The binder covers a long, largely helical surface of a phasin domain-containing protein from the Rhizobium/Agrobacterium group. Aliphatic and aromatic side chains line this surface, interspersed with threonines, glutamines and a few charged residues. All structures and effects on binding described here are computed, and none has been tested experimentally.

Target sequence: MDFLSIILAALGIQRERASKASDRRIEAYRLVSEVSAEAAQAANMVATAMPGIMRRLQVLYPDQPEIPASCSTTLTTMFTQAKQLHEMAEGYKPTVEKGSNWADWELALRKLHEWRSTASLLRPQTETIIRRYEELLTQAELDWDEPLSPPQQPPRSERDRGWDAPPL

Starting minibinder, 76 residues: SQEEVRMLERQLQEARKELAEAEAEYDEVAAALQAAGPEEGELRSRLIIKALAIFSKIGLLLVKIFDLSIEKTEAS

Predicted starting complex, target first:
């Protein structure tokens, strides 16, 4: 076995290990970024829908504050969970960028794949809860329009307050 | 993290109990509605309130299932 063949084999092995570690770092960063994005999108769905849901609940149930409070607790809990997962994923990015051992990367990648798979459930579950609240609120508002208990005061135009036609 | 998994499992069990209680309350109102005459409007309003509670409990249950799944992955 000649000297040059030994040196070239060692360089080939070292280059293969470096390439493999780089590929795994790229994949790990992608998975962390995807978990972060799924969580952020779920949190944003709640933040976008919650003000309207809460306003409608307060209009419908002014004498039953426990109803809006219960829905607020659920929506806030869902938001906080999604935001915490987003922050956790963002917090892992420095660790992924500084990874040093490809054997440690195999364990990390398996865990990241499991988290990514779990995170894929956030948006559909969040959308379902929001949609069900909105459907029930719509049903309650339709029942409210029955001529059983109309307002006692002449209705004021809400356009005078600007909420009816916001400046969009 | 073993202690965290056991805590989350207890919280999941409690969330399941709360959902079952909300479902039972809905079923009571739904049964009353089947027999209702002049009280139908009030009972429909109460059904909507109980359904809101059910979906609130489902949302909390889903949060606990998710938290447990994340913690089990971290612990493994």

The binder lays its second helix along the target, from I48 beside target L136 and A140 to T73 beside target K111 and W115. Each design is made from and compared with the reference, the best design so far, which is initially the starting sequence. Edits always refer to binder residues.

## Design 1: V63->L

V63, in the second helix, rests against target T77, M78 and Q81 and has a backbone hydrogen bond with Q81. V63->L pushes predicted binding downward. Leucine still touches M78 and Q81 but gives up T77 and the hydrogen bond, and binder F66 loses contact with Q81. The longer side chain probably fits this close approach of helices less well than valine.

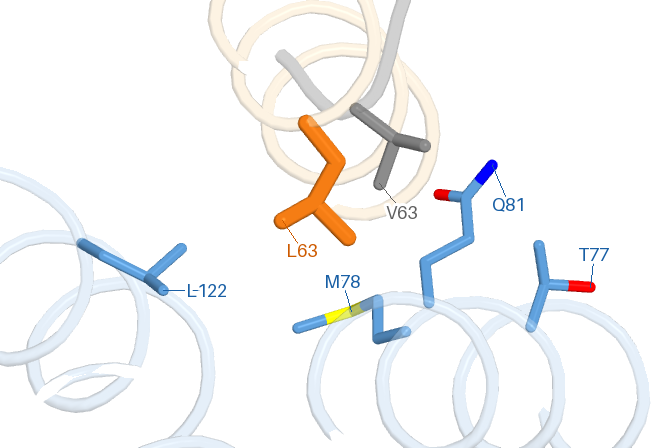
V63->L is shown with target T77, M78, Q81 and L122, with the old side chain gray, the new one orange and the target residues blue. These views use one predicted model apiece and draw its polar contacts as dashes; some don't hold up in repeat predictions, and the text doesn't count them.

## Design 2: I48->W and I58->E

Both isoleucines lie in the second helix, I48 against target L136, Q139 and A140, and I58 against target I129. The computed outcome of I48->W with I58->E is a loss of target engagement. W48 keeps its neighbors and adds a hydrogen bond to target D143, while E58 leaves I129 for a salt bridge with target R132. The polar gains may not repay the lost hydrophobic cover of I129, but the two edits cannot be judged separately.

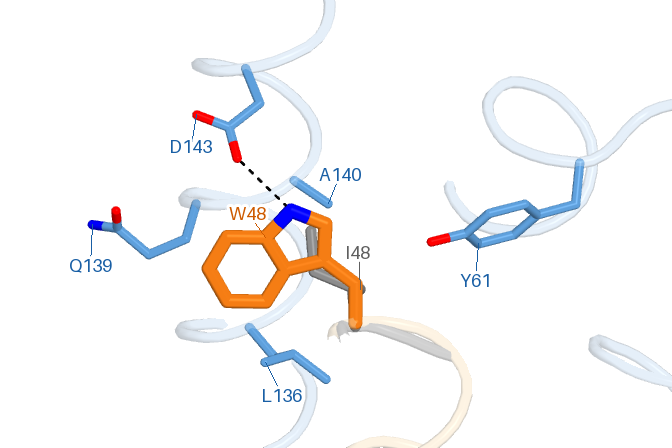
I48->W is shown with target Y61, L136, Q139, A140 and D143, with the old binder overlaid on the new pose.

## Design 3: V63->L and E74->S

V63->L, facing target T77, M78 and Q81, is now paired with E74->S near the C-terminus, where E74 has a backbone hydrogen bond with target K111. This variant is expected to bind far less tightly than the reference. L63 retains all three neighbors but lacks the hydrogen bond to Q81, and S74 only grazes K111. The drop exceeds that for V63->L alone, suggesting that E74 helps secure this end of the helix.

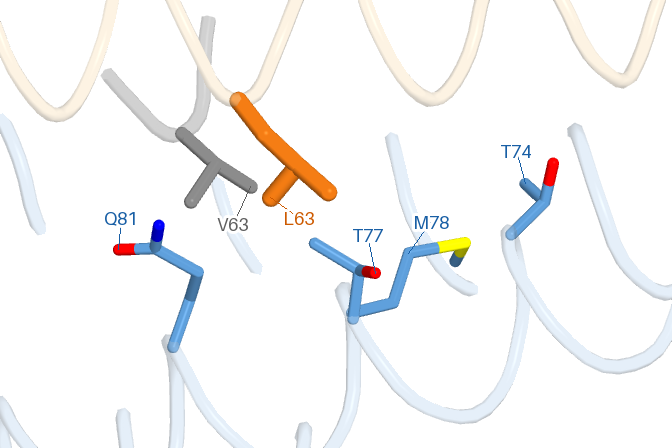
V63->L is shown among target T74, T77, M78 and Q81.

## Design 4: G59->S

G59, midway along the second helix, makes only marginal contact with target T74, M78 and I129. For the binder carrying G59->S, modeled association is favored over the reference, and this design becomes the new reference. Serine settles against I129. Binder F55 shifts from target L136 toward I129 and Y133, while binder I48 loses L136 and S56 loses its backbone hydrogen bond with T74. A small side chain plausibly fills space that glycine leaves empty, and may also steady the helix.

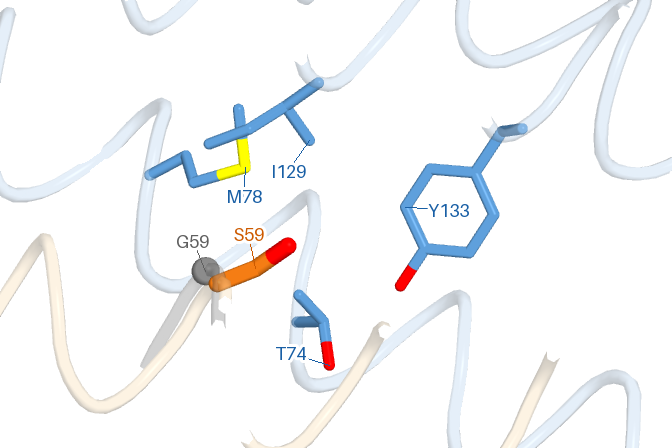
G59->S is shown with target T74, M78, I129 and Y133.

## Design 5: L52->A and I70->M

L52 sits among target Y61, Y133 and L136, while I70, farther along the same helix, meets target W115 and T118. With L52->A and I70->M, predicted affinity is far lower than that of the reference. A52 scarcely reaches L136, M70 keeps only W115, and binder L60 loses target T74, although binder E23 gains a salt bridge with target R132. Emptying the hydrophobic site around L52 is a likely cost, though the methionine may contribute.

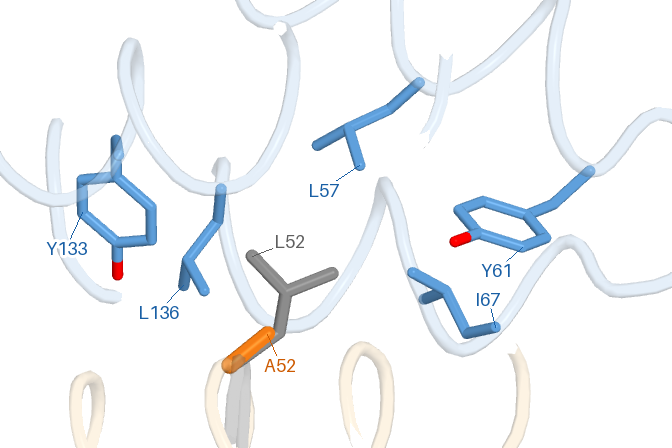
L52->A is shown with target L57, Y61, I67, Y133 and L136.

## Design 6: I70->Y

Here I70, the neighbor of target W115 and T118, is edited alone. I70->Y leaves predicted binding essentially where it was, so the reference stands. Tyrosine keeps W115 and exchanges T118 for target L85 and M88. This patch appears roomy enough for a ring, with the new contacts roughly balancing the lost one.

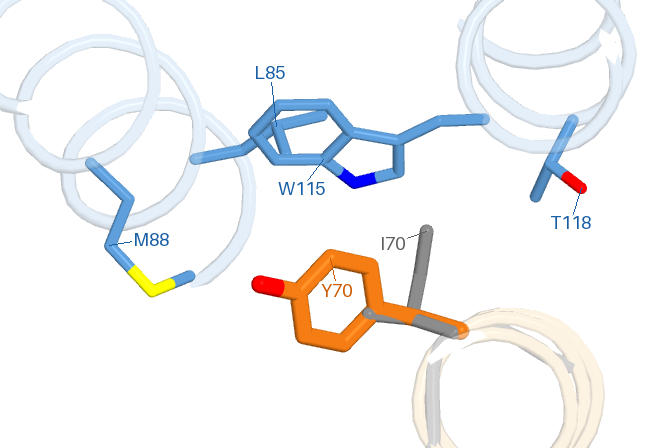
I70->Y is shown with target L85, M88, W115 and T118.

## Design 7: L52->M and T73->F

L52 contacts target Y61, Y133 and L136, and T73, near the helix end, touches target K111 and hydrogen bonds to E114. The predicted result of L52->M with T73->F is a large loss of engagement. The variant cannot be placed reliably on the target, so no contacts explain the result. Phenylalanine cannot make threonine's hydrogen bond and methionine is more flexible than leucine, and either change could matter.

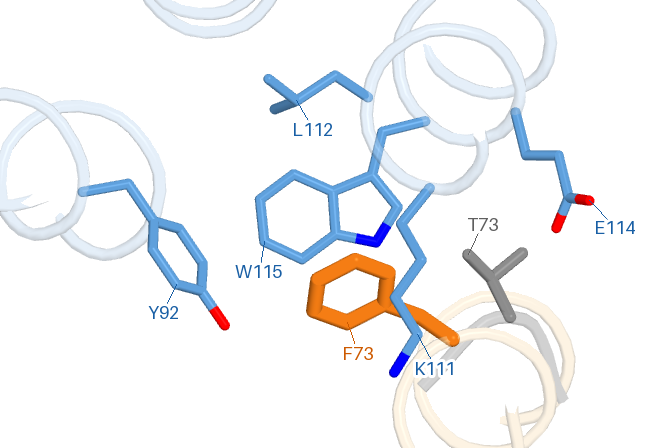
T73->F is shown with target Y92, K111, L112, E114 and W115, with the variant overlaid on the earlier design's pose.

## Design 8: L52->Y

L52->Y puts an aromatic ring where leucine meets target Y61, Y133 and L136. Taken alone, this edit is expected to make binding far weaker than in the reference. Tyrosine keeps Y133 and L136 and reaches target L57, I67 and C71, but loses Y61, and binder L60 parts from target T74. The rigid ring and its hydroxyl may suit this site poorly enough to disturb packing farther along the helix.

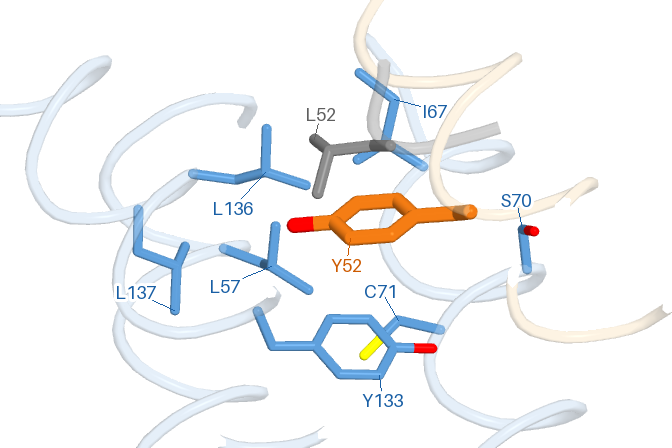
L52->Y is shown with target L57, I67, C71, Y133 and L136.

## Design 9: Y26->W

Y26 belongs to the binder's first helix and only brushes target R132 and L136. For the binder carrying Y26->W, computed association is on par with the reference, and the edit is not kept. Tryptophan lies more fully against both residues, but extra contact at this edge of the interface seems to be worth little.

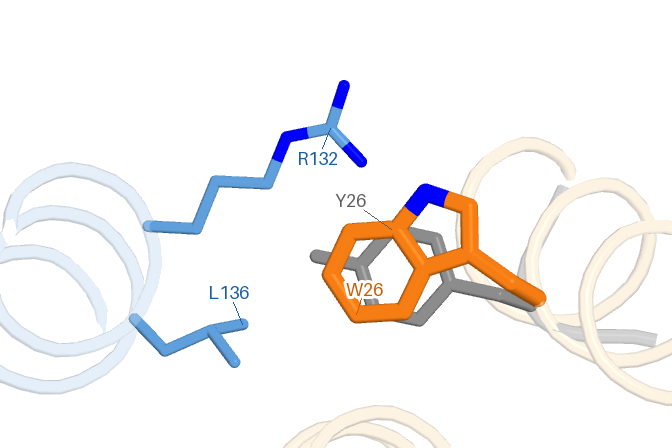
Y26->W is shown beside target R132 and L136.

## Design 10: R44->Y and S56->T

R44, early in the second helix, forms a salt bridge with target D143, and S56 hydrogen bonds to target Y133. The variant with R44->Y and S56->T has much lower predicted affinity than the reference. The binder adopts a different pose, with Y44 against target Y92 and T56 hydrogen bonded to target Q125. Losing the salt bridge may remove an anchor that positions the helix, although this pair does not isolate either edit.

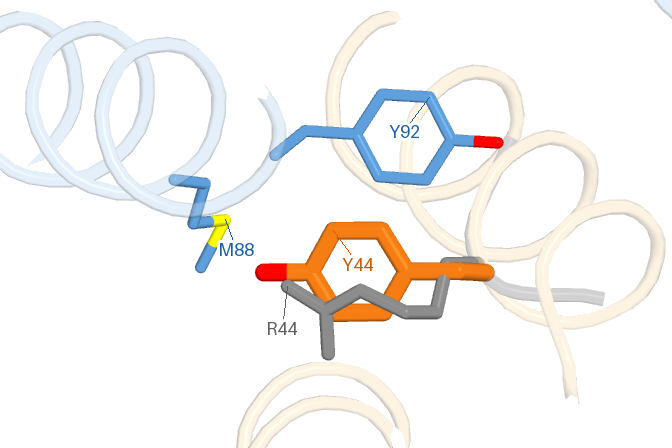
R44->Y is shown with target M88 and Y92, with the old binder overlaid on the new pose.

## Design 11: L52->W

L52->W places the largest side chain at the position facing target Y61, Y133 and L136. The edit moves modeled binding downward. Tryptophan retains these neighbors, adds target L57, I67 and L137, and hydrogen bonds to Y61, so the contacts do not explain the decline. Since tryptophan costs less than the smaller tyrosine, shape and chemistry probably matter here more than size alone.

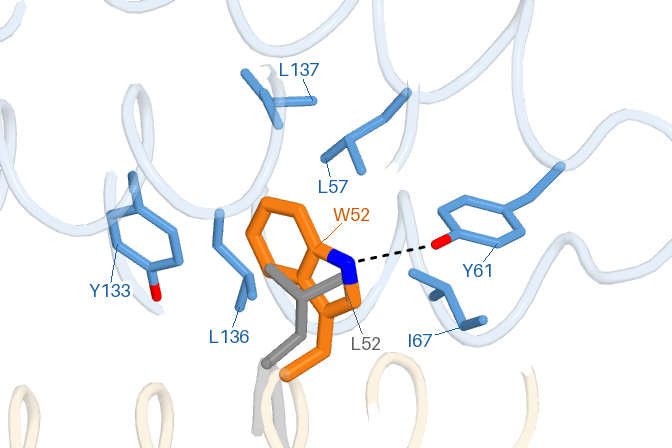
L52->W is shown with target L57, Y61, I67, Y133, L136 and L137.

## Design 12: F55->N and F66->T

In the second helix, F55 lies against target I129, R132 and Y133, and F66 against target Q81, L85, T118, A119 and L122. The computed outcome of F55->N with F66->T is improved engagement, and this design becomes the reference. N55 keeps the same neighbors and adds a hydrogen bond to the I129 backbone, whereas T66 touches only Q81. In the first helix, E23 gains a salt bridge with target R132 and Y26 closes on R132 and L136, while binder I70 in the second loses target T118. Removing two bulky rings may let the binder seat more closely, but neither edit can be credited alone.

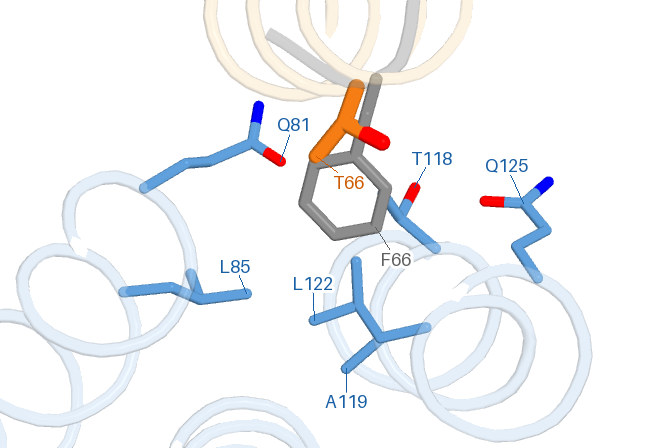
F66->T is shown with target Q81, L85, T118, A119, L122 and Q125.

## Design 13: R44->E

R44->E reverses the charge of a residue that pairs with target D143 and now also hydrogen bonds to target Q139. On its own, this edit is predicted to leave the binder far less tightly bound than the reference. The pose changes, placing E44 by target Y92 with a hydrogen bond to T95. Both replacements of R44 accompany a shifted pose, which supports an anchoring role for the salt bridge, and glutamate may additionally repel D143.

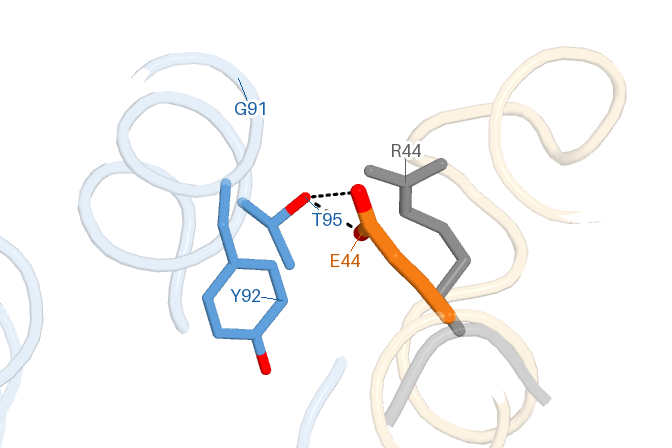
R44->E is shown with target G91, Y92 and T95, with the old binder overlaid on the new pose.

## Design 14: S56->T

In the current reference, S56 hydrogen bonds to target T74 and Y133. With S56->T, modeled association is about as favorable as before, and the reference is unchanged. Threonine keeps the bond to Y133 and touches T74 without bonding to it, while binder S59 loses target M78. Either small hydroxyl side chain seems adequate, which points to R44->Y as the main liability in design 10, albeit on a different background.

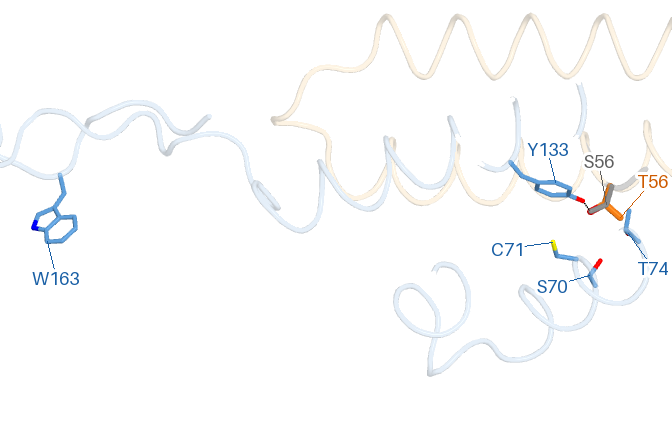
S56->T is shown with target S70, C71, T74, Y133 and W163.

## Design 15: R46->L and A51->S

From the second helix, R46 touches L168 in a target loop, and A51 rests on target L136. Predicted affinity for the variant with R46->L and A51->S is far below that of the reference. The binder is repositioned, leaving L46 without a consistent partner and S51 hydrogen bonded to target Q81. A hydroxyl may be unwelcome against L136, or the loop contact may matter, and the pair cannot distinguish these possibilities.

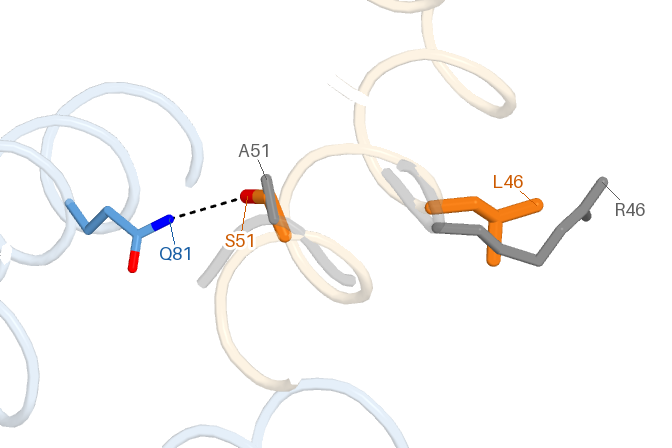
R46->L and A51->S are shown with target Q81, with the old binder overlaid on the new pose.

## Design 16: Y26->E

Y26 in the first helix now lies against target R132 and L136. Y26->E moves predicted binding neither clearly up nor down, and is not carried forward. E26 forms a salt bridge with R132 as binder E23 loses its own, and binder R44 loses its hydrogen bond to target Q139. One acidic partner apparently replaces another without net benefit.

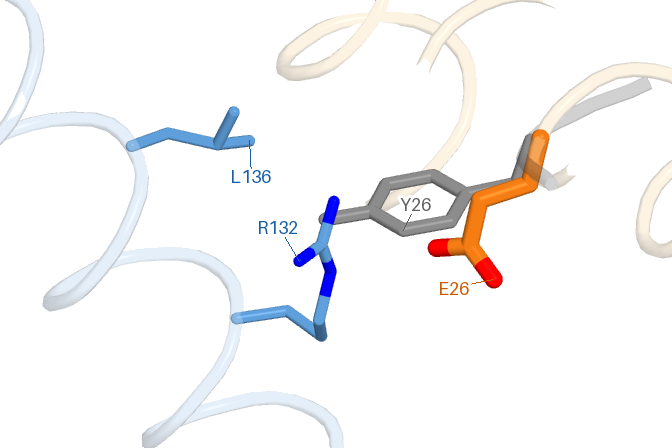
Y26->E is shown beside target R132 and L136.

## The final design and the target's preferences

The best design overall is design 12, which carries G59->S, F55->N and F66->T. It is predicted to bind far better than the starting sequence, and its interface is modeled with confidence.

Final sequence: SQEEVRMLERQLQEARKELAEAEAEYDEVAAALQAAGPEEGELRSRLIIKALAINSKISLLLVKITDLSIEKTEAS

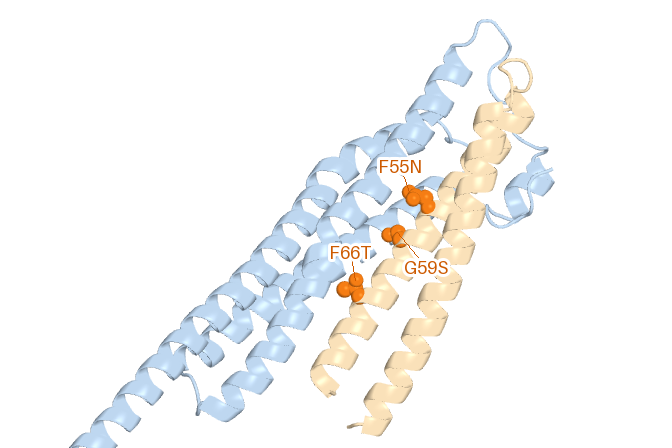
The whole final complex is shown with the target pale blue, the binder pale orange and the side chains that differ from the start as orange spheres.

The predictions favor a long helix with moderately sized hydrophobic side chains and polar contacts at both ends. At one end they favor arginine at binder position 44, opposite target D143, and at the other T73 and E74, beside target E114 and K111. In between, leucine is the best residue tried at 52, and valine is preferred to leucine at 63. Binder I48, A51 and I58 cover target L136 and I129, although the evidence for them, as for R46 and T73, comes only from paired edits. Small polar residues suit the middle of the interface: serine at 59, serine or threonine at 56, and asparagine at 55 together with threonine at 66. Positions 26 and 70 tolerate the single edits tried, without gain.

The predictions disfavor removing the positive charge at 44, putting an aromatic ring at 52 or lengthening the side chain at 63. They also caution against adding bulk merely to reach more of the target, since no edit that introduces a large ring improves modeled binding.